The binder in this study covers a varied surface on the AsnC/Lrp ligand binding domain-containing protein from an unclassified member of the Thermoplasmata: a strand face mixing greasy and charged side chains, a helical stretch, and the C-terminal tail.

Target sequence: MVFAYVLISTKNSYEHEVAGKLSRLDEVVDVEPLLVEETALADPFFEDYALIVKIKADNSKILKKIVDDKIHTIYGVEKTKVASRPKF

Starting antibody Fv: VH: EVKLVESGGGLVQPGGSLRLSCATSGFRFDFYGLAWVRQPPGKALEWLAFITSELFDYTTDYSASVKGRFTISRDNSQSILYLQMNTLRAEDSATYYCARSTILSYSLLYWGQGTLVTVSA VL: QVLMTQTPLSLPVSLGDQASISCRSSQSLLDDDGNNYLEWYLQKPGQSPKLLIYKASNRFSGVPDRFSGSGSGTDFTLKISRVEAEDLGVYYCFQGLQGPPTFGGGTKLEIK

Binder residues are marked HC (heavy chain) or LC (light chain) and numbered sequentially along each chain; unmarked residues are the target's. All structures and outcomes here are computed, not measured. Each step makes swaps in the reference, the best design so far.

## Step 1: Around the tail

Problem: What do HC F56Y, HC Y106H and LC L97P do?

Solution: The design is predicted to bind better and becomes the reference. HC Y56 moves along the tail to P86 and F88, HC H106 keeps only F88, and LC P97 leaves K87. The pose shifts, adding a hydrogen bond from HC Y32 to E32, so the benefit may be indirect.

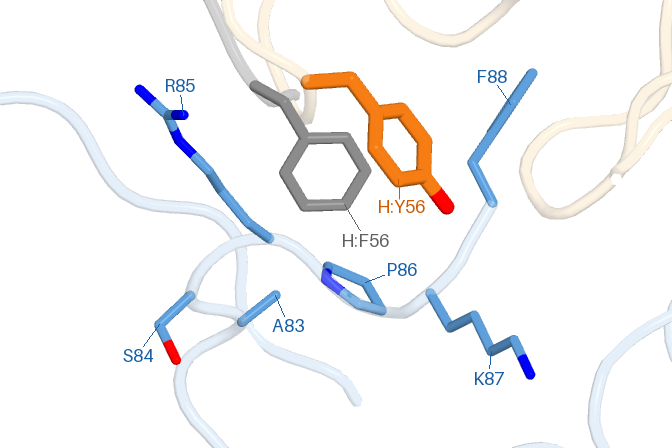
HC F56Y (old side chain gray, new orange) beside target residues A83 through F88 (blue). The close-ups each come from a single predicted structure, whose polar contacts are dashed; the description keeps to bonds found in a majority of the models.

## Step 2: Isoleucine and proline

Problem: How do HC L55I and HC H106P fare?

Solution: Predicted binding is worse. The proline still meets F88, but HC I55 keeps Y5 and loses P86. Isoleucine branches closer to the backbone than leucine, which may hinder spanning both.

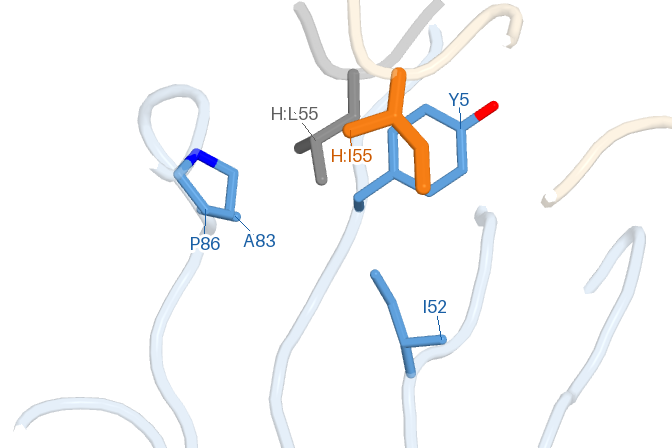
HC L55I with target Y5 and P86.

## Step 3: Within CDR-H3

Problem: What if HC H106P accompanies HC L104N instead?

Solution: This pair is predicted to bind better, and both swaps stay. HC N104 gives up L34 but retains A42 and F46, while HC P106 holds F88. Acidic LC D31 and LC D33 no longer crowd D43, possibly easing repulsion.

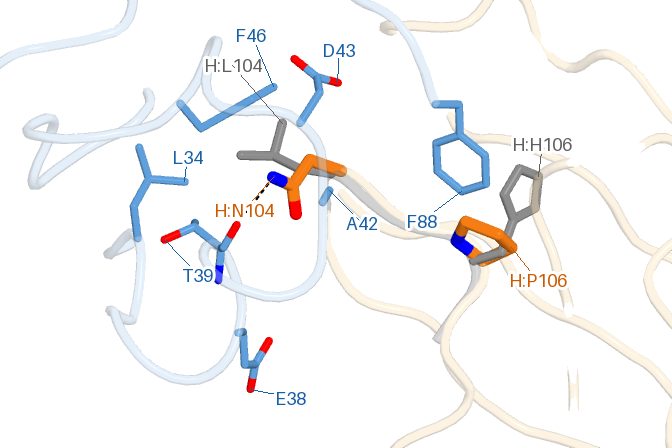
HC L104N and HC H106P with target L34, A42, F46 and F88.

## Step 4: Two charges removed

Problem: What follows from HC R28T, HC L55I and HC D57G?

Solution: The variant is predicted to bind worse. Salt bridges to D30 and R85 disappear, and HC I55 loses A83. New hydrogen bonds between HC T28 and E32 apparently cannot compensate.

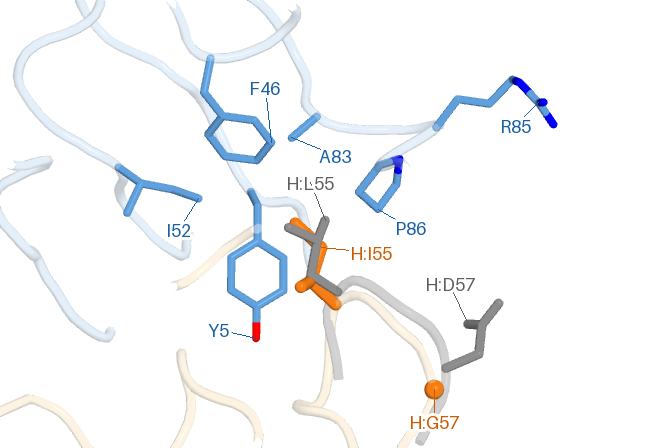
HC L55I and HC D57G with target Y5, A83 and R85.

## Step 5: Threonine and isoleucine

Problem: And HC R28T with HC L55I, leaving the aspartate alone?

Solution: Binding is predicted to be far worse than the reference's. HC I55 now reaches only Y5. Both salt bridges vanish again, so retaining HC D57 does not guarantee its pairing with R85.

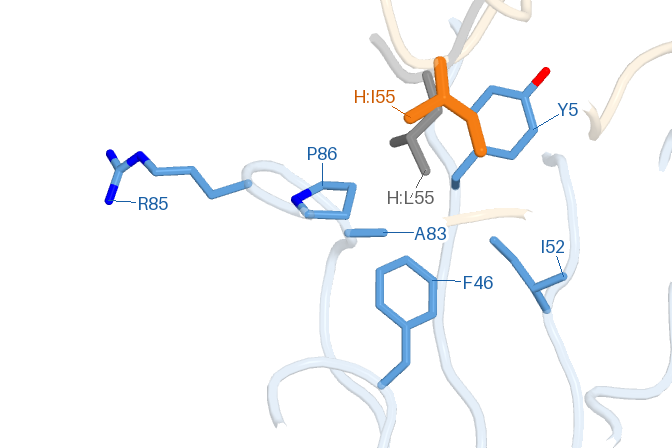
HC L55I with target Y5, R85 and P86.

## Step 6: Within CDR-H2

Problem: How does HC T52R combine with HC L55I?

Solution: It is predicted to bind far worse. No reliable pose emerges, so there are no new contacts to interpret. HC T52 lay against F88, where a long, charged arginine may not fit.

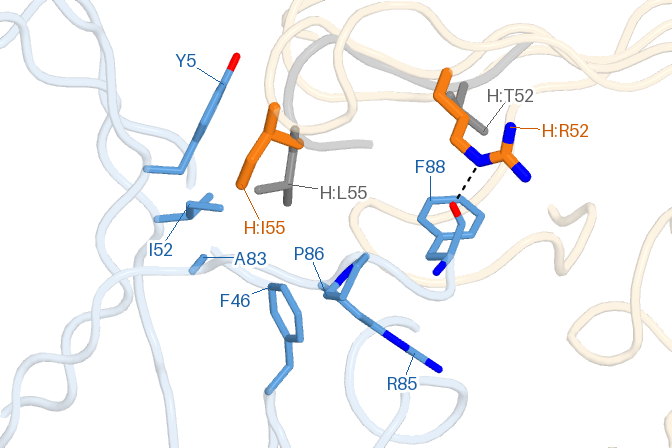
HC L55I and HC T52R with target Y5, P86 and F88.

## Step 7: Two tyrosines and a serine

Problem: What about HC R28Y, HC L109Y and LC D33S?

Solution: The prediction is much worse binding. HC Y28 cannot replace arginine's salt bridge to D30, and HC Y109 keeps E38 but loses hydrophobic L41. LC D33 had only grazed the target, though nearby LC D31 now loses its bridge to K87.

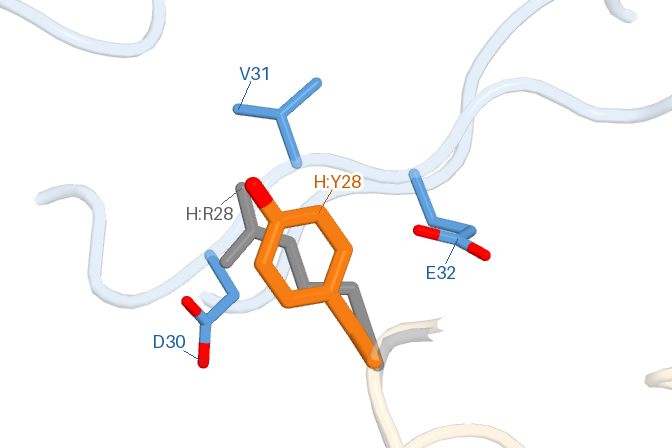
HC R28Y with target D30, V31 and E32.

## Step 8: Asparagine and leucine

Problem: Where do HC R28N and LC G99L lead?

Solution: They give a new reference, predicted to bind better. HC N28 replaces the D30 salt bridge with a hydrogen bond, a natural pairing of amide and carboxylate. LC position 99 has no lasting contact before or after. These contacts do not reveal which swap helps.

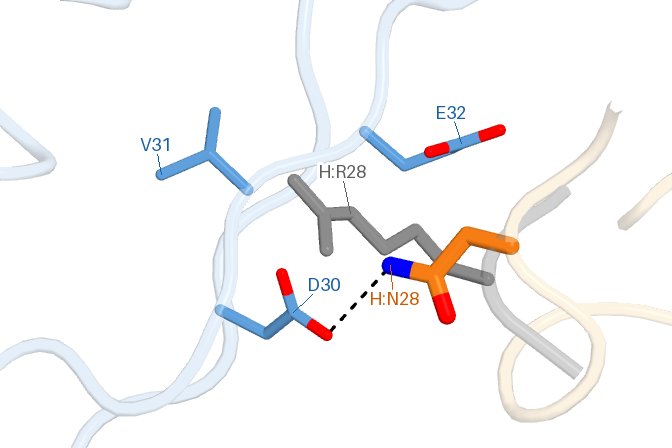
HC R28N with target D30, V31 and E32.

## Step 9: Beside the helix

Problem: What happens with HC S101T, HC T102I and LC Y37K?

Solution: Together they are predicted to bind worse. HC T101 settles against F88 and HC I102 adds L41 and A42. However, LC K37 loses tyrosine's contact with A42 and its hydrogen bond to the D43 backbone, which may outweigh the extra packing.

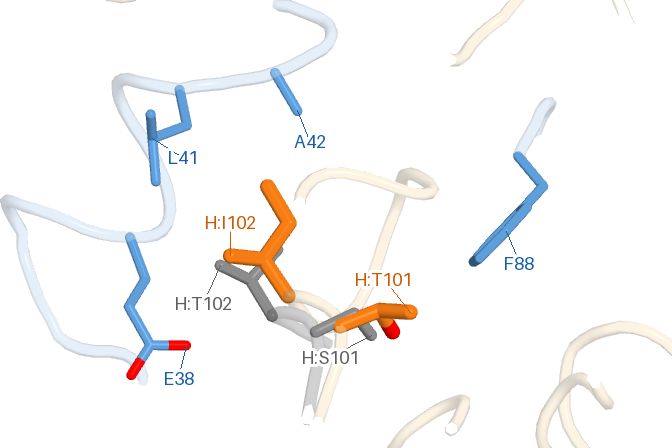
HC T102I and HC S101T with target E38, L41, A42 and F88.

## Step 10: A charge reversal

Problem: How do HC S105A and LC K55E perform?

Solution: Far worse binding is predicted. LC K55 donated hydrogen bonds to the backbone of A40 and A42, which glutamate's side chain cannot do. HC A105 also leaves A42, so both swaps may loosen the same patch.

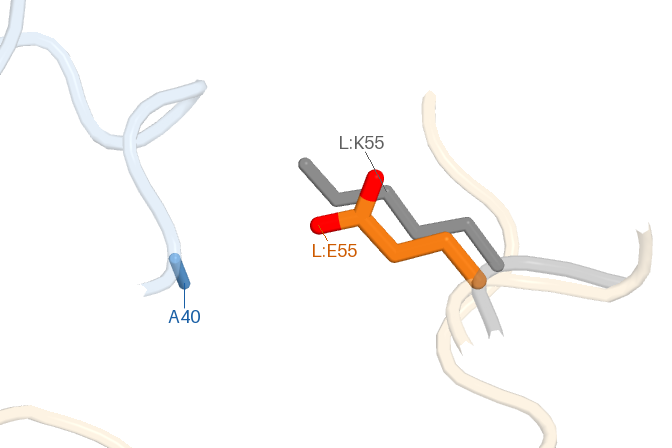
LC K55E near target A40, with the old binder laid onto the new pose.

## Step 11: Earlier residues revisited

Problem: What do HC N28R and HC P106Y do now?

Solution: The design is predicted to bind much worse, and cannot be placed with confidence. Arginine coexisted with HC P106 in an earlier reference, which casts suspicion on the bulky tyrosine near F88, though neither swap is tested alone.

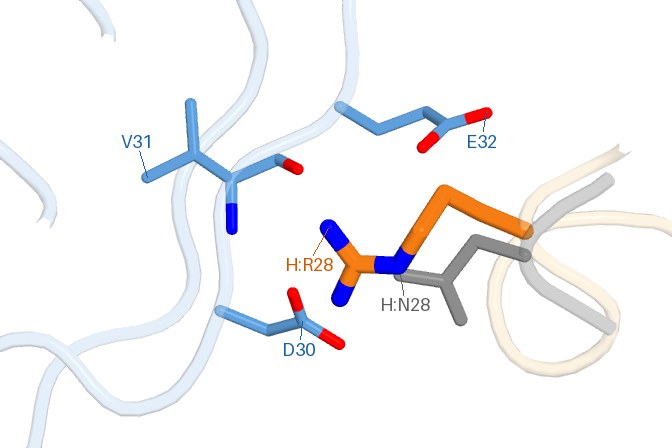
HC N28R near target D30 and E32, with the variant laid onto the earlier pose.

## Step 12: Two phenylalanines

Problem: What comes of HC F31L and HC F50W?

Solution: Modelled binding is far worse. HC W50 still meets F88, but HC L31 keeps only Y5 and E32, losing D30, V31 and I52. A broad aromatic ring probably covers this strand face more fully.

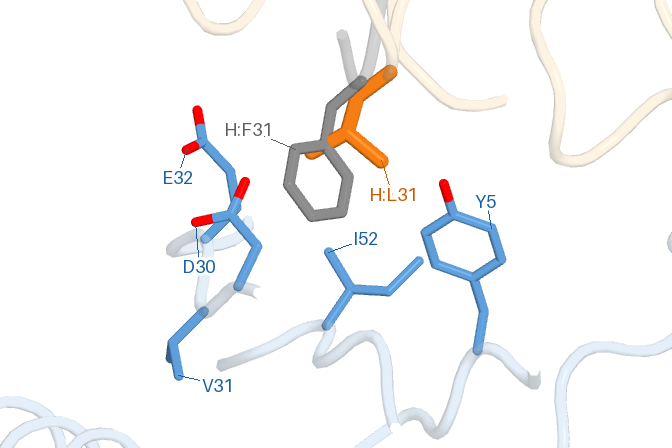
HC F31L with target Y5, D30, V31, E32 and I52.

## Step 13: Across two heavy loops

Problem: How about HC L55V, HC R100H and HC I103F?

Solution: This trio is predicted to bind far worse. In a different pose, HC F103 finds F45, F46, I52 and A83, but HC V55 loses P86 and HC H100 drops the E38 salt bridge. One residue's new packing need not improve the whole interface.

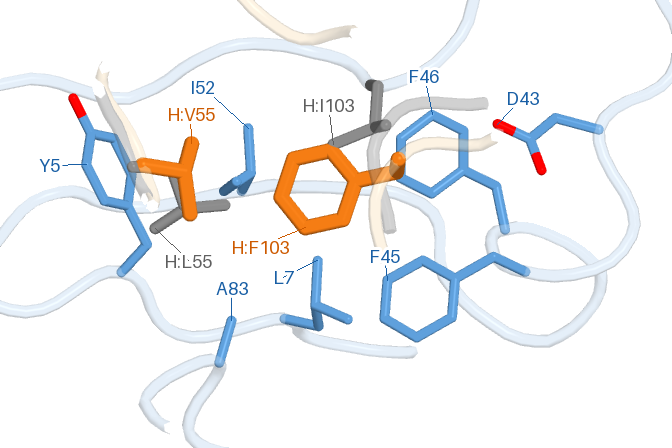
HC I103F and HC L55V near target Y5, F45, F46 and I52, with the old binder laid onto the new pose.

## Step 14: Less polar side chains

Problem: What is the effect of HC Y56F and HC N104L?

Solution: These reversions are predicted to bind worse. HC F56 adds F46 and HC L104 regains L34, yet HC F31, HC Y32 and LC Y37 each lose some packing. The cost may therefore lie away from the swaps.

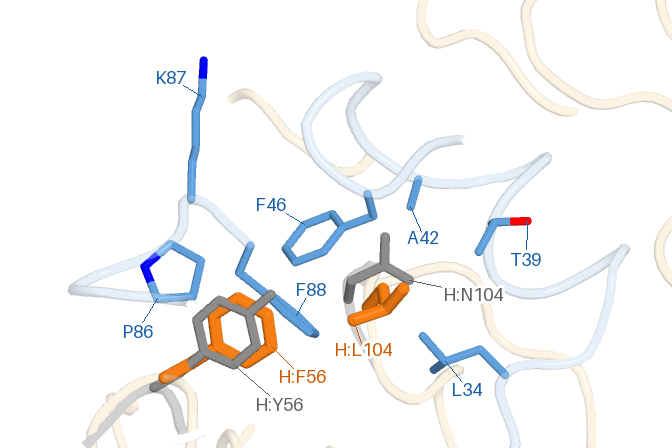
HC N104L and HC Y56F with target L34, F46, P86 and F88.

## Step 15: Phenylalanines for charges

Problem: How does the design respond to HC D57F, HC R100F and HC I103L?

Solution: It is predicted to bind much worse, with no dependable pose. Phenylalanines cannot form the former salt bridges to R85 and E38, a plausible cause, although changing HC I103 beside E32 may contribute.

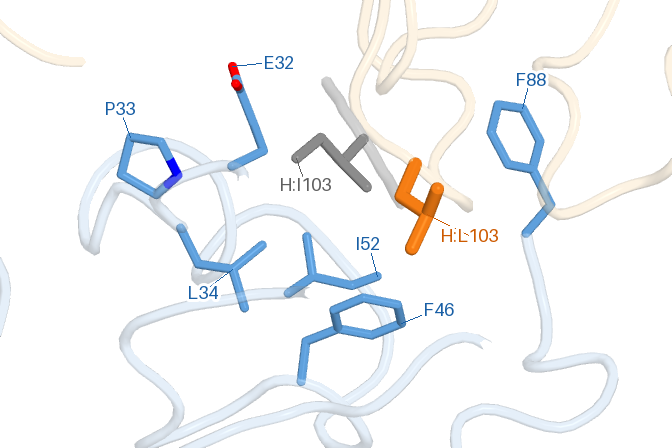
HC I103L near target E32, L34 and I52, with the variant laid onto the earlier pose.

## Step 16: CDR-H1 and CDR-H3

Problem: What results from HC F31T, HC S107A and HC L109Y?

Solution: Predicted binding is far worse, and the pose is uncertain. HC S107 only brushed L41, whereas HC F31 spanned the strands and HC L109 lay against E38 and L41, making those two swaps the likelier causes.

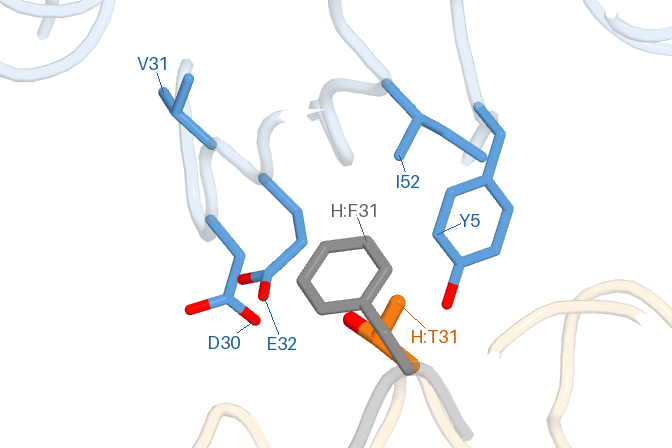
HC F31T with target Y5, E32 and I52.

## What the target wants

The best design comes from step 8 and is predicted to bind far better than the start, with a confidently modelled interface. It carries HC R28N, HC F56Y, HC L104N, HC Y106P, LC L97P and LC G99L.

Final sequence: VH: EVKLVESGGGLVQPGGSLRLSCATSGFNFDFYGLAWVRQPPGKALEWLAFITSELYDYTTDYSASVKGRFTISRDNSQSILYLQMNTLRAEDSATYYCARSTINSPSLLYWGQGTLVTVSA VL: QVLMTQTPLSLPVSLGDQASISCRSSQSLLDDDGNNYLEWYLQKPGQSPKLLIYKASNRFSGVPDRFSGSGSGTDFTLKISRVEAEDLGVYYCFQGPQLPPTFGGGTKLEIK

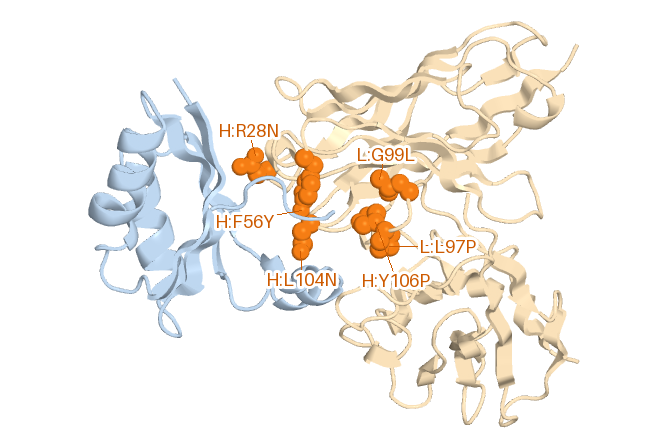
The final complex, with the target pale blue, the binder pale orange and changed side chains as orange spheres.

Because swaps came in groups, preferences at single positions remain inferences. On the strands, the predictions favor an aromatic ring at HC 31, leucine at HC 55 spanning Y5 and P86, and polar partners: HC N28 for D30, HC Y32 for E32, and HC E54 for Y5 and K54.

At the tail, they favor surrounding F88 with HC F50, HC T52, HC Y56 and HC P106, while acidic HC D57 and LC D31 meet R85 and K87. Around the helix, they favor positive HC R100 for E38, aliphatic HC L109 for L41, polar HC N104 beside A42, and LC Y37 and LC K55 as donors to the target's backbone.

The predictions argue against beta-branched residues at HC 55, a smaller side chain at HC 31, bulkier ones at HC 52 or HC 109, and trading established polar contacts for extra hydrophobic packing.